The target is a bacterial addiction module antitoxin of the HigA family, possibly a single domain of the full protein. Its binding site is largely helical, with nonpolar, polar and charged side chains and some adjoining loop residues.

Target sequence: MSMYNPPHPGQFIKEVYLEELGISEREVAHKLKVAPSTFHRLVAGKISLTPEMALRLSKTLGRTPES

The binder is a nanobody, numbered sequentially along its chain rather than by an antibody convention.

Starting binder: QVQLVESGGGLVQAGGSLRLSCAVSGRLFRALFVGWFRQAPGKEREFVAGINASGSTTYVADSAKGRFTISRDNAKNSVYLQMDSLKPEDTALYYCAAILFPVEGTYYDEKYYAYWGQGTQVTVSS

Structure prediction before any mutation:
């Protein structure tokens, strides 16, 4: 993890799934059961991270094996 | 695969001290916000203290302010709760818990914590 204090939550989310877990944005969207376009907008900072989505992401990504 | 295991609980006389430890497994430890909660018999579980991923910001509930200190050690993948000047009212089951993607204003609310330990008992006798 290269950034523990990122400018916005989307950038931090991307660093977790890509750099630490090695999975794609599409795979994360699939695991979350959200449209890829919606997840892309979240990661890009175009929509806000809600507490409920943050919890879902935490559960999904924290359970994903690191390859 | 974030897993948390608490230790360090026990029986202590009022005015005494204990240090609780929360050992965290997995590669994501350094990204976690970690909090401590406690639950006394017949009461709701309540927030005690929290620490952000970098360790730069800590939060302590009013009931523990000045007596409890939270810290983290990234080399040991652990978070600590130093409890000084213990009172019988501090008797409770203490849990550590974690959030991977903290949102402002959610750290005190247990429902936003994705990972939980099983708890360690602290009993303060008078």
């Amino acid at each position: 993890m290269s950034m523990y204090n990122p400018p916005h939550p989307g950038q931090f989310i991307k660093e977790v799934y890509l750099e630490e877990l090695g999975i794609s944005e599409r795979e994360v969207a699939h695991k979350l059961k959200v449209a890829p376009s919606t997840f892309h907008r979240l990661v890009a900072g175009k929509i806000s991270l809600t507490p409920e989505m943050a919890l879902r992401l935490s559960k999904t990504l924290g359970r994903t094996p690191e390859s | 695969q974030v897993q948390l295991v608490e230790s360090g609980g026990g029986l202590v006389q009022a005015g005494g001290s204990l240090r609780l430890s929360c050992a965290v497994s997995g590669r994501l430890f350094r990204a976690l916000f970690v909090g401590w909660f406690r639950q006394a018999p017949g009461k709701e579980r309540e927030f005690v203290a929290g620490i952000n991923a970098s360790g730069s910001t800590t939060y302590v509930a009013d009931s523990a302010k000045g007596r409890f200190t939270i810290s983290r050690d990234n080399a040991k993948n652990s978070v600590y709760l130093q409890m000084d000047s213990l009172k019988p009212e501090d008797t409770a089951l203490y849990y550590c818990a974690a959030i991977l993607f903290p949102v402002e204003g959610t750290y005190y609310d247990e429902k936003y914590y994705a990972y939980w330990g099983q708890g360690t008992q602290v009993t303060v006798s008078s």

All structures and outcomes here are computed predictions, not laboratory measurements. Each candidate is built on the best design so far, the incumbent, and compared with it.

## Candidate 1

In binder loop CDR1, R27 hydrogen-bonds through backbone to target E66, and L28 touches E20. In CDR3, A114 meets target S58 and K59, while Y115 hydrogen-bonds to the backbone of S58, K59 and G62. How would R27->Y + L28->F + A114->V + Y115->R change predicted engagement?

Result: It weakens greatly. No reliable pose emerges, and the loss cannot be assigned to any one swap.

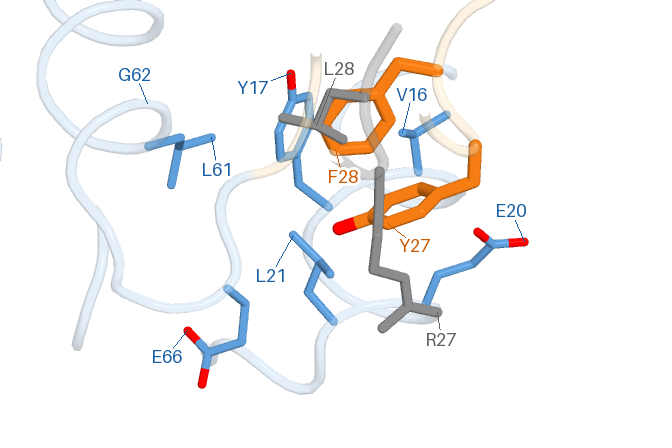
R27->Y and L28->F near target E20, L21 and E66, with old side chains gray, new ones orange and target residues blue. Only one of the repeated predictions is pictured each time, with dashes for its possible hydrogen bonds; the text counts only contacts that most of the models share.

## Candidate 2

Binder A31 rests against target M1 and F12, and L100 against S58, with a backbone hydrogen bond. L28 and Y115 sit as before. Does L28->I + A31->Y + L100->N + Y115->D damage predicted binding?

Result: It does; binding is expected to suffer. Replacing large uncharged side chains with N and D may cost packing, but the pose is uncertain and no swap is isolated.

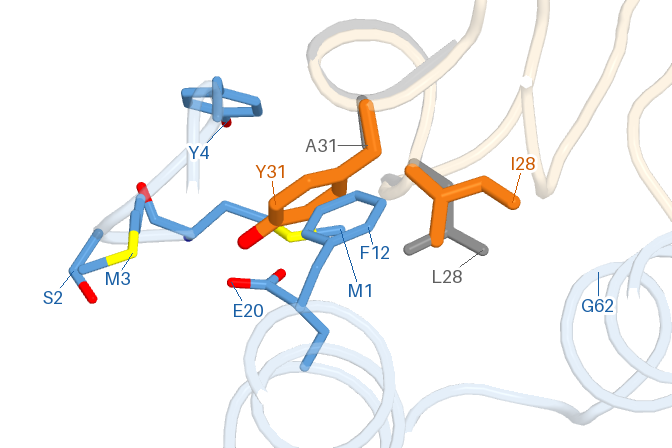
L28->I and A31->Y overlaid on the incumbent's pose, near target M1, F12 and E20.

## Candidate 3

Binder L100 lies against target S58. Quick check on L100->K: predicted gain, loss or wash?

Result: A large loss, with no dependable pose. Lysine probably brings a charge where the interface cannot compensate for it.

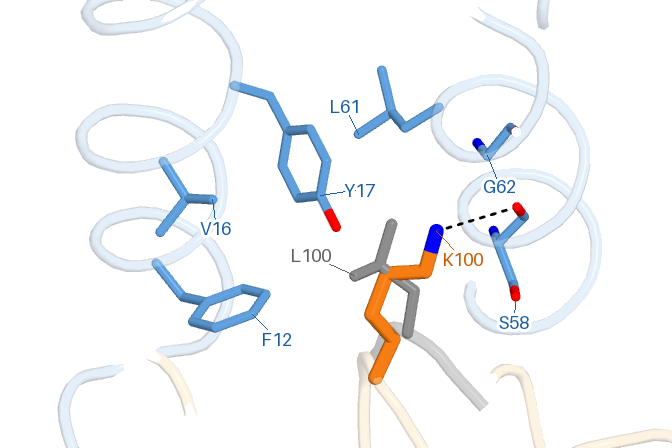
L100->K near target V16, S58 and L61.

## Candidate 4

Binder F101 nestles among target F12, I13, V16, L57, S58 and L61, with a backbone hydrogen bond to S58. Could F101->Q give a tighter predicted hold?

Result: No, a far looser one, and the binder's placement becomes uncertain. A polar amide is likely a poor substitute for an aromatic ring in this hydrophobic pocket.

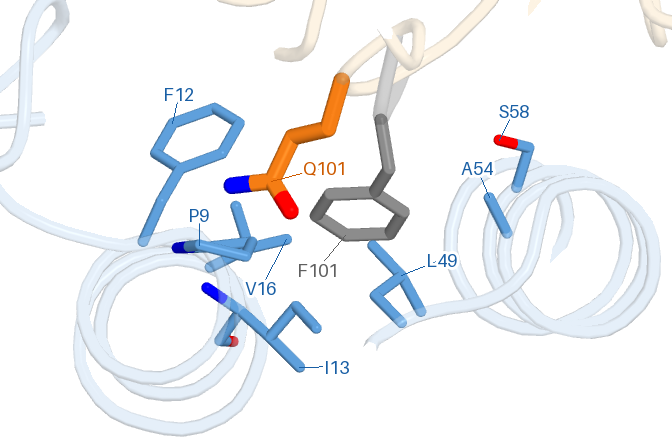
F101->Q overlaid on the incumbent's pose, near target F12, I13 and V16.

## Candidate 5

How would L100->W, at the binder's contact with target S58, change modelled engagement?

Result: It weakens sharply, leaving no convincing pose. Since both lysine and tryptophan fare poorly, the position seems to need a moderate size as well as nonpolar character.

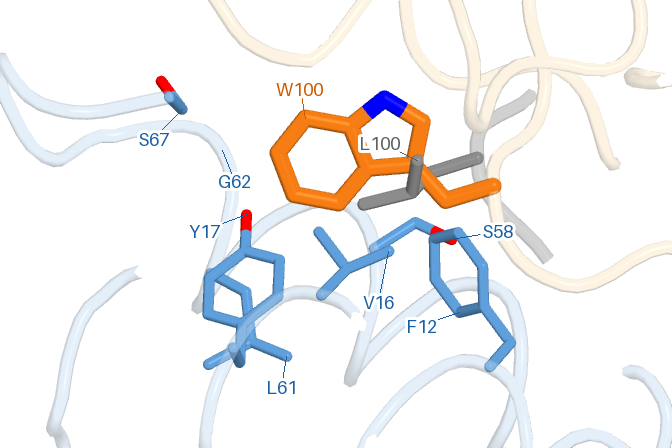
L100->W near target F12, S58 and L61.

## Candidate 6

Binder D109, in CDR3, has no lasting contact with the target. Does D109->N damage predicted binding?

Result: It doesn't; computed binding improves, and this becomes the incumbent. N109 also stays clear of the target, and F101 loses its backbone hydrogen bond to S58. Removing a negative charge may help indirectly, but the contacts do not explain the gain.

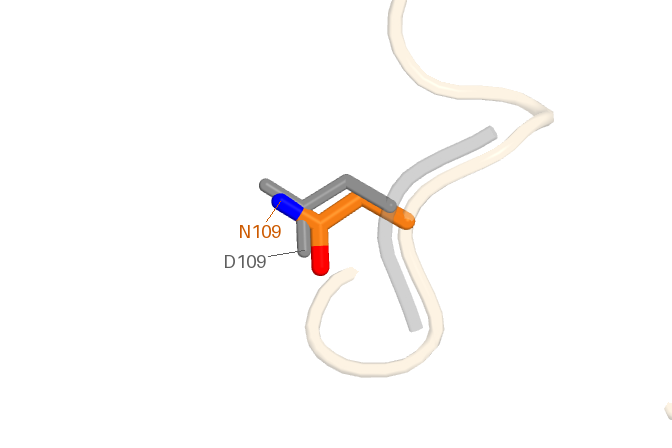
D109->N, with no target residue close enough to draw.

## Candidate 7

Binder A31 touches target F12, T106 touches P51, and K111 grazes L55. Y115 lies against S58 and G62, hydrogen-bonding to the S58 backbone. Is A31->I + T106->D + K111->Q + Y115->D a predicted gain, loss or wash?

Result: A large loss, without a trustworthy pose. New carboxylates at packing positions may be costly, though the swaps cannot be separated.

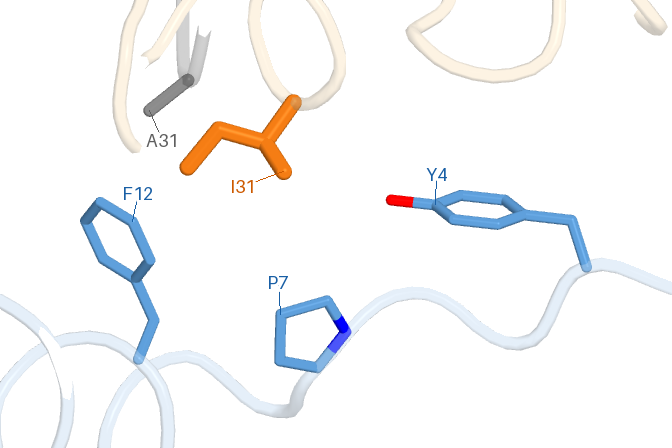
A31->I near target Y4, P7 and F12.

## Candidate 8

Binder E104 only brushes target M1, and Y112 rests on P51. A31 still meets F12, and Y115 meets S58 and G62. Could A31->S + E104->P + Y112->L + Y115->F tighten the predicted hold?

Result: Yes, a tighter hold is predicted, and all these swaps carry forward. Binder S31 keeps F12, L112 keeps P51, and P104 makes no steady contact. F115 lies against S58, K59 and G62 without tyrosine's hydrogen bond, so the hydroxyl appears dispensable.

Elsewhere, binder R27 leaves target E66 and L28 leaves E20. L28 now touches S67, with which binder Q1 and R27 form backbone hydrogen bonds. The credit belongs to the set as a whole.

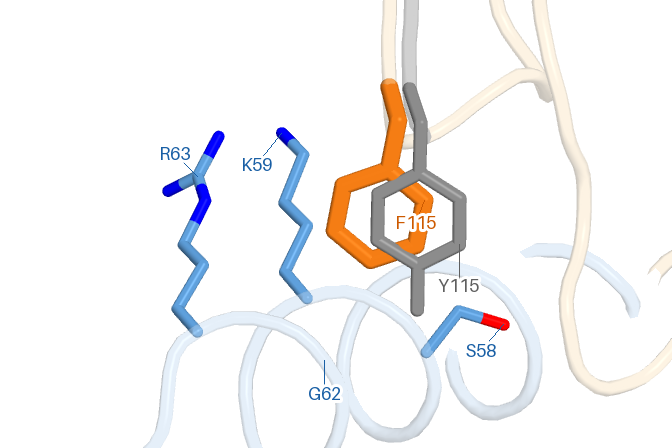
Y115->F near target S58, K59 and G62.

## Candidate 9

Binder L100 retains its packing and backbone hydrogen bond with target S58. How would L100->K change predicted engagement in this incumbent?

Result: It weakens greatly, again with no reliable pose. The repeat suggests that lysine's poor fit belongs to the position itself.

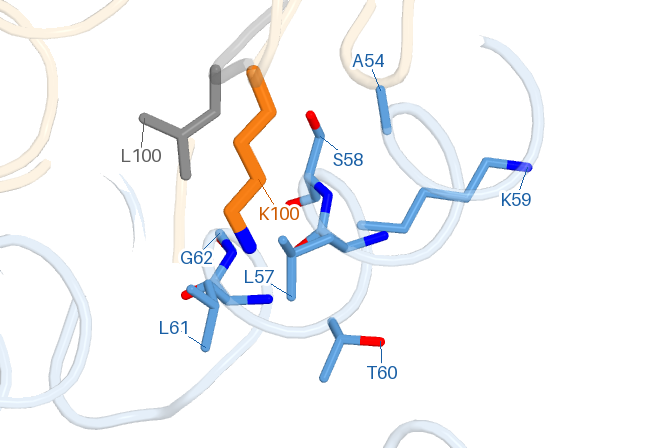
L100->K overlaid on the incumbent's pose, near target L57, S58 and L61.

## Candidate 10

Binder F115 covers target S58, K59 and G62. Does F115->K damage modelled binding?

Result: It does, severely, and the pose becomes uncertain. A flat ring probably suits the surface exposed by the small S58 and G62, whereas lysine may be repelled by K59 and nearby R63.

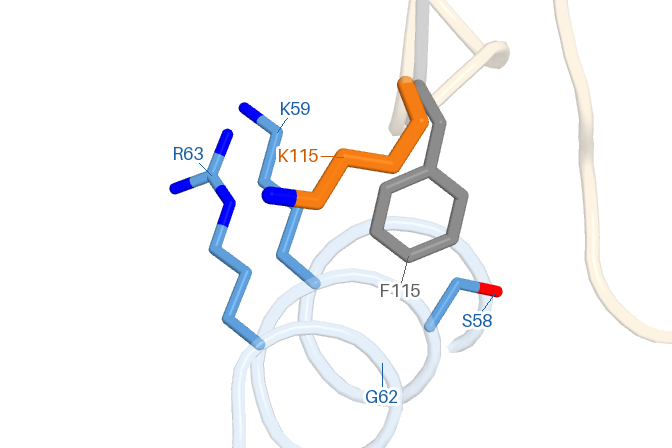
F115->K overlaid on the incumbent's pose, near target S58, K59, G62 and R63.

## Candidate 11

Binder L28 now touches target L21 and S67. L100 meets S58, L112 meets P51, and F115 covers S58, K59 and G62. Quick check on L28->F + L100->I + L112->R + F115->Y: predicted gain, loss or wash?

Result: A large loss, with no dependable pose. Earlier incumbents carry Y115, so suspicion falls more on the altered shapes at 28 and 100 or the charge at 112.

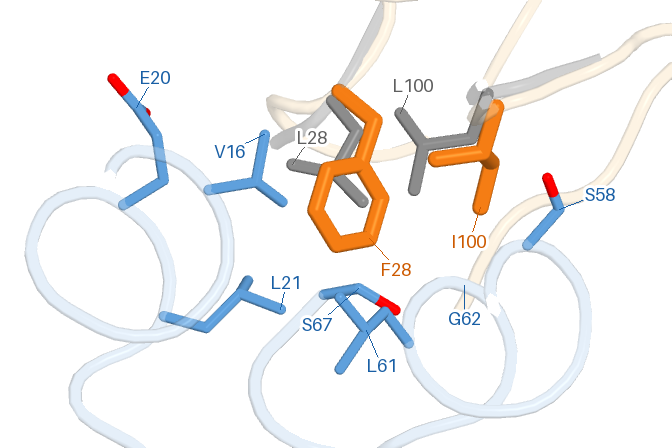
L28->F and L100->I overlaid on the incumbent's pose, near target L21, S58 and S67.

## Candidate 12

Binder Y107, in CDR3, makes no steady target contact. Could Y107->I give a tighter predicted hold?

Result: Yes, a tighter hold is expected, making this the incumbent. I107 stays off the target too, but binder V103 regains contact with target L49, and T106 with P51. The swap may help the loop settle so that its neighbors pack better.

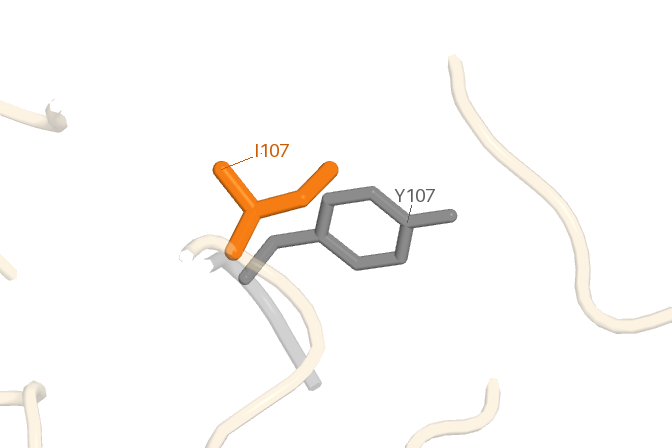
Y107->I, with no target residue close enough to draw.

## Candidate 13

Binder Y113, in CDR3, only grazes target L55. How would Y113->R change computed engagement?

Result: It weakens greatly, and no convincing pose remains. So light a contact hardly explains this. The ring may support the loop's shape, or arginine may be unwelcome near target R56 and K59.

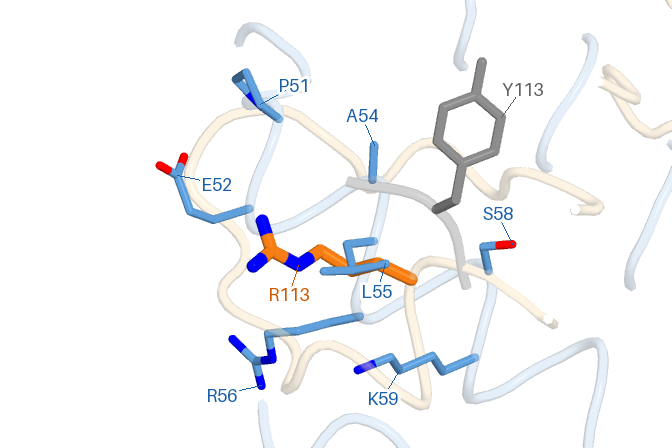
Y113->R overlaid on the incumbent's pose, near target L55, R56 and K59.

## Candidate 14

Binder S31 sits against target F12. Does S31->W damage predicted binding?

Result: It does; binding is expected to suffer badly. W31 reaches target M1, M3, F12, V16 and E20, while binder L100 gains F12 and F101 gains A54. However, F101 loses V16 and V103 loses L49. The bulky ring seems to buy peripheral contact by disturbing CDR3's fit.

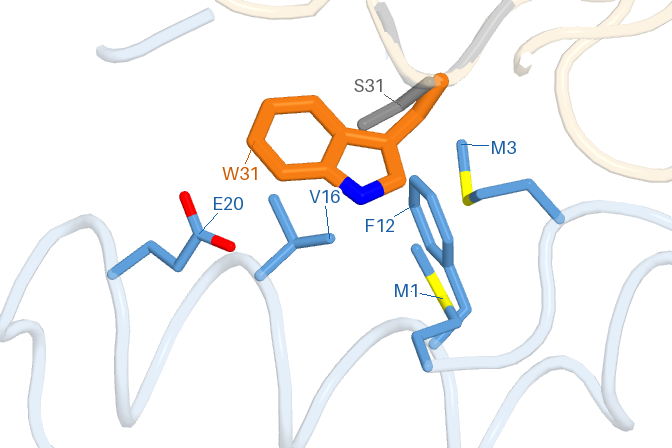
S31->W near target M1, M3, F12, V16 and E20.

## Candidate 15

Binder L28 touches target L21 and S67, S31 touches F12, T106 touches P51, and A114 touches S58 and K59. Is L28->F + S31->V + T106->M + A114->I a predicted gain, loss or wash?

Result: A large loss, with the binder's placement uncertain. Every swap adds bulk, so crowding is plausible, but none is tested alone.

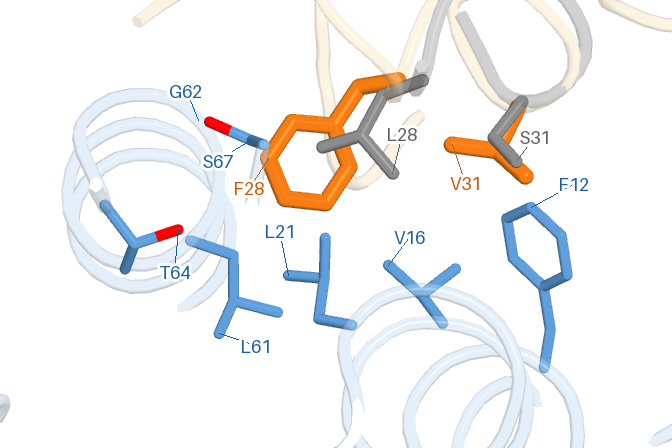
L28->F and S31->V overlaid on the incumbent's pose, near target F12, L21 and S67.

## Candidate 16

Binder L28 rests on target L21 and S67. Could L28->N tighten the modelled hold?

Result: No, it is far looser, with no trustworthy pose. Asparagine is close to leucine in size but polar, so lost hydrophobic contact with L21 is a likely cause.

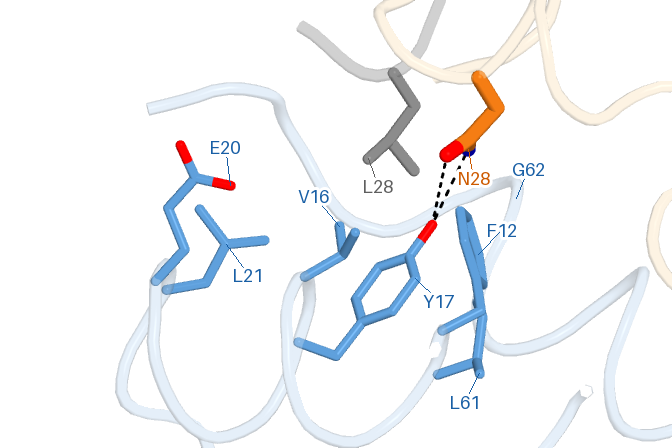
L28->N near target V16, E20 and L21.

## What the target wants

The best design is candidate 12, carrying A31->S + E104->P + Y107->I + D109->N + Y112->L + Y115->F. Its predicted binding is far better than the starting binder's, and its interface is modelled with confidence.

Final binder: QVQLVESGGGLVQAGGSLRLSCAVSGRLFRSLFVGWFRQAPGKEREFVAGINASGSTTYVADSAKGRFTISRDNAKNSVYLQMDSLKPEDTALYYCAAILFPVPGTIYNEKLYAFWGQGTQVTVSS

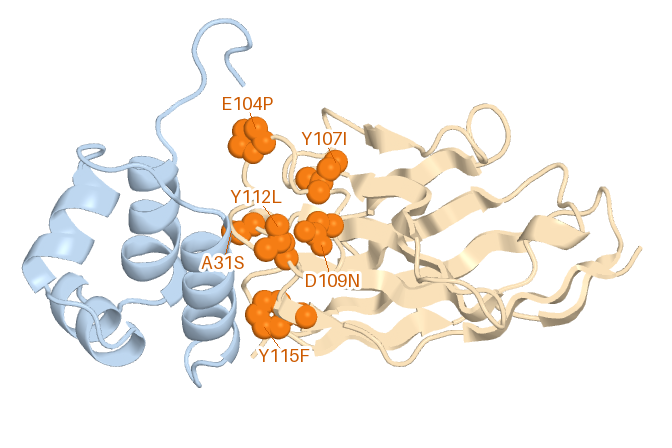
The final complex, with the target pale blue, the binder pale orange and side chains that differ from the start as orange spheres.

The predictions favor an interface built around CDR3, with binder F101 in the hydrophobic pocket lined by target F12, I13, V16, L57 and L61. Beside target S58 they favor leucine at 100 and an aromatic ring at 115, with A114 alongside. Binder V103, T106 and L112 cover the patch around target P51, though none is varied alone.

In CDR1, the predictions favor leucine at 28 against target L21 and a small residue at 31 against F12. Backbone hydrogen bonds from binder Q1 and R27 to target S67, and from V2 to G62, secure the edge. Away from direct contact, N109 and I107 are favored.

The swaps to avoid, by these predictions, put a positive charge at binder 100, 113 or 115, a polar amide at 28 or 101, or tryptophan at 31 or 100. This target appears to reward a close fit more than added bulk.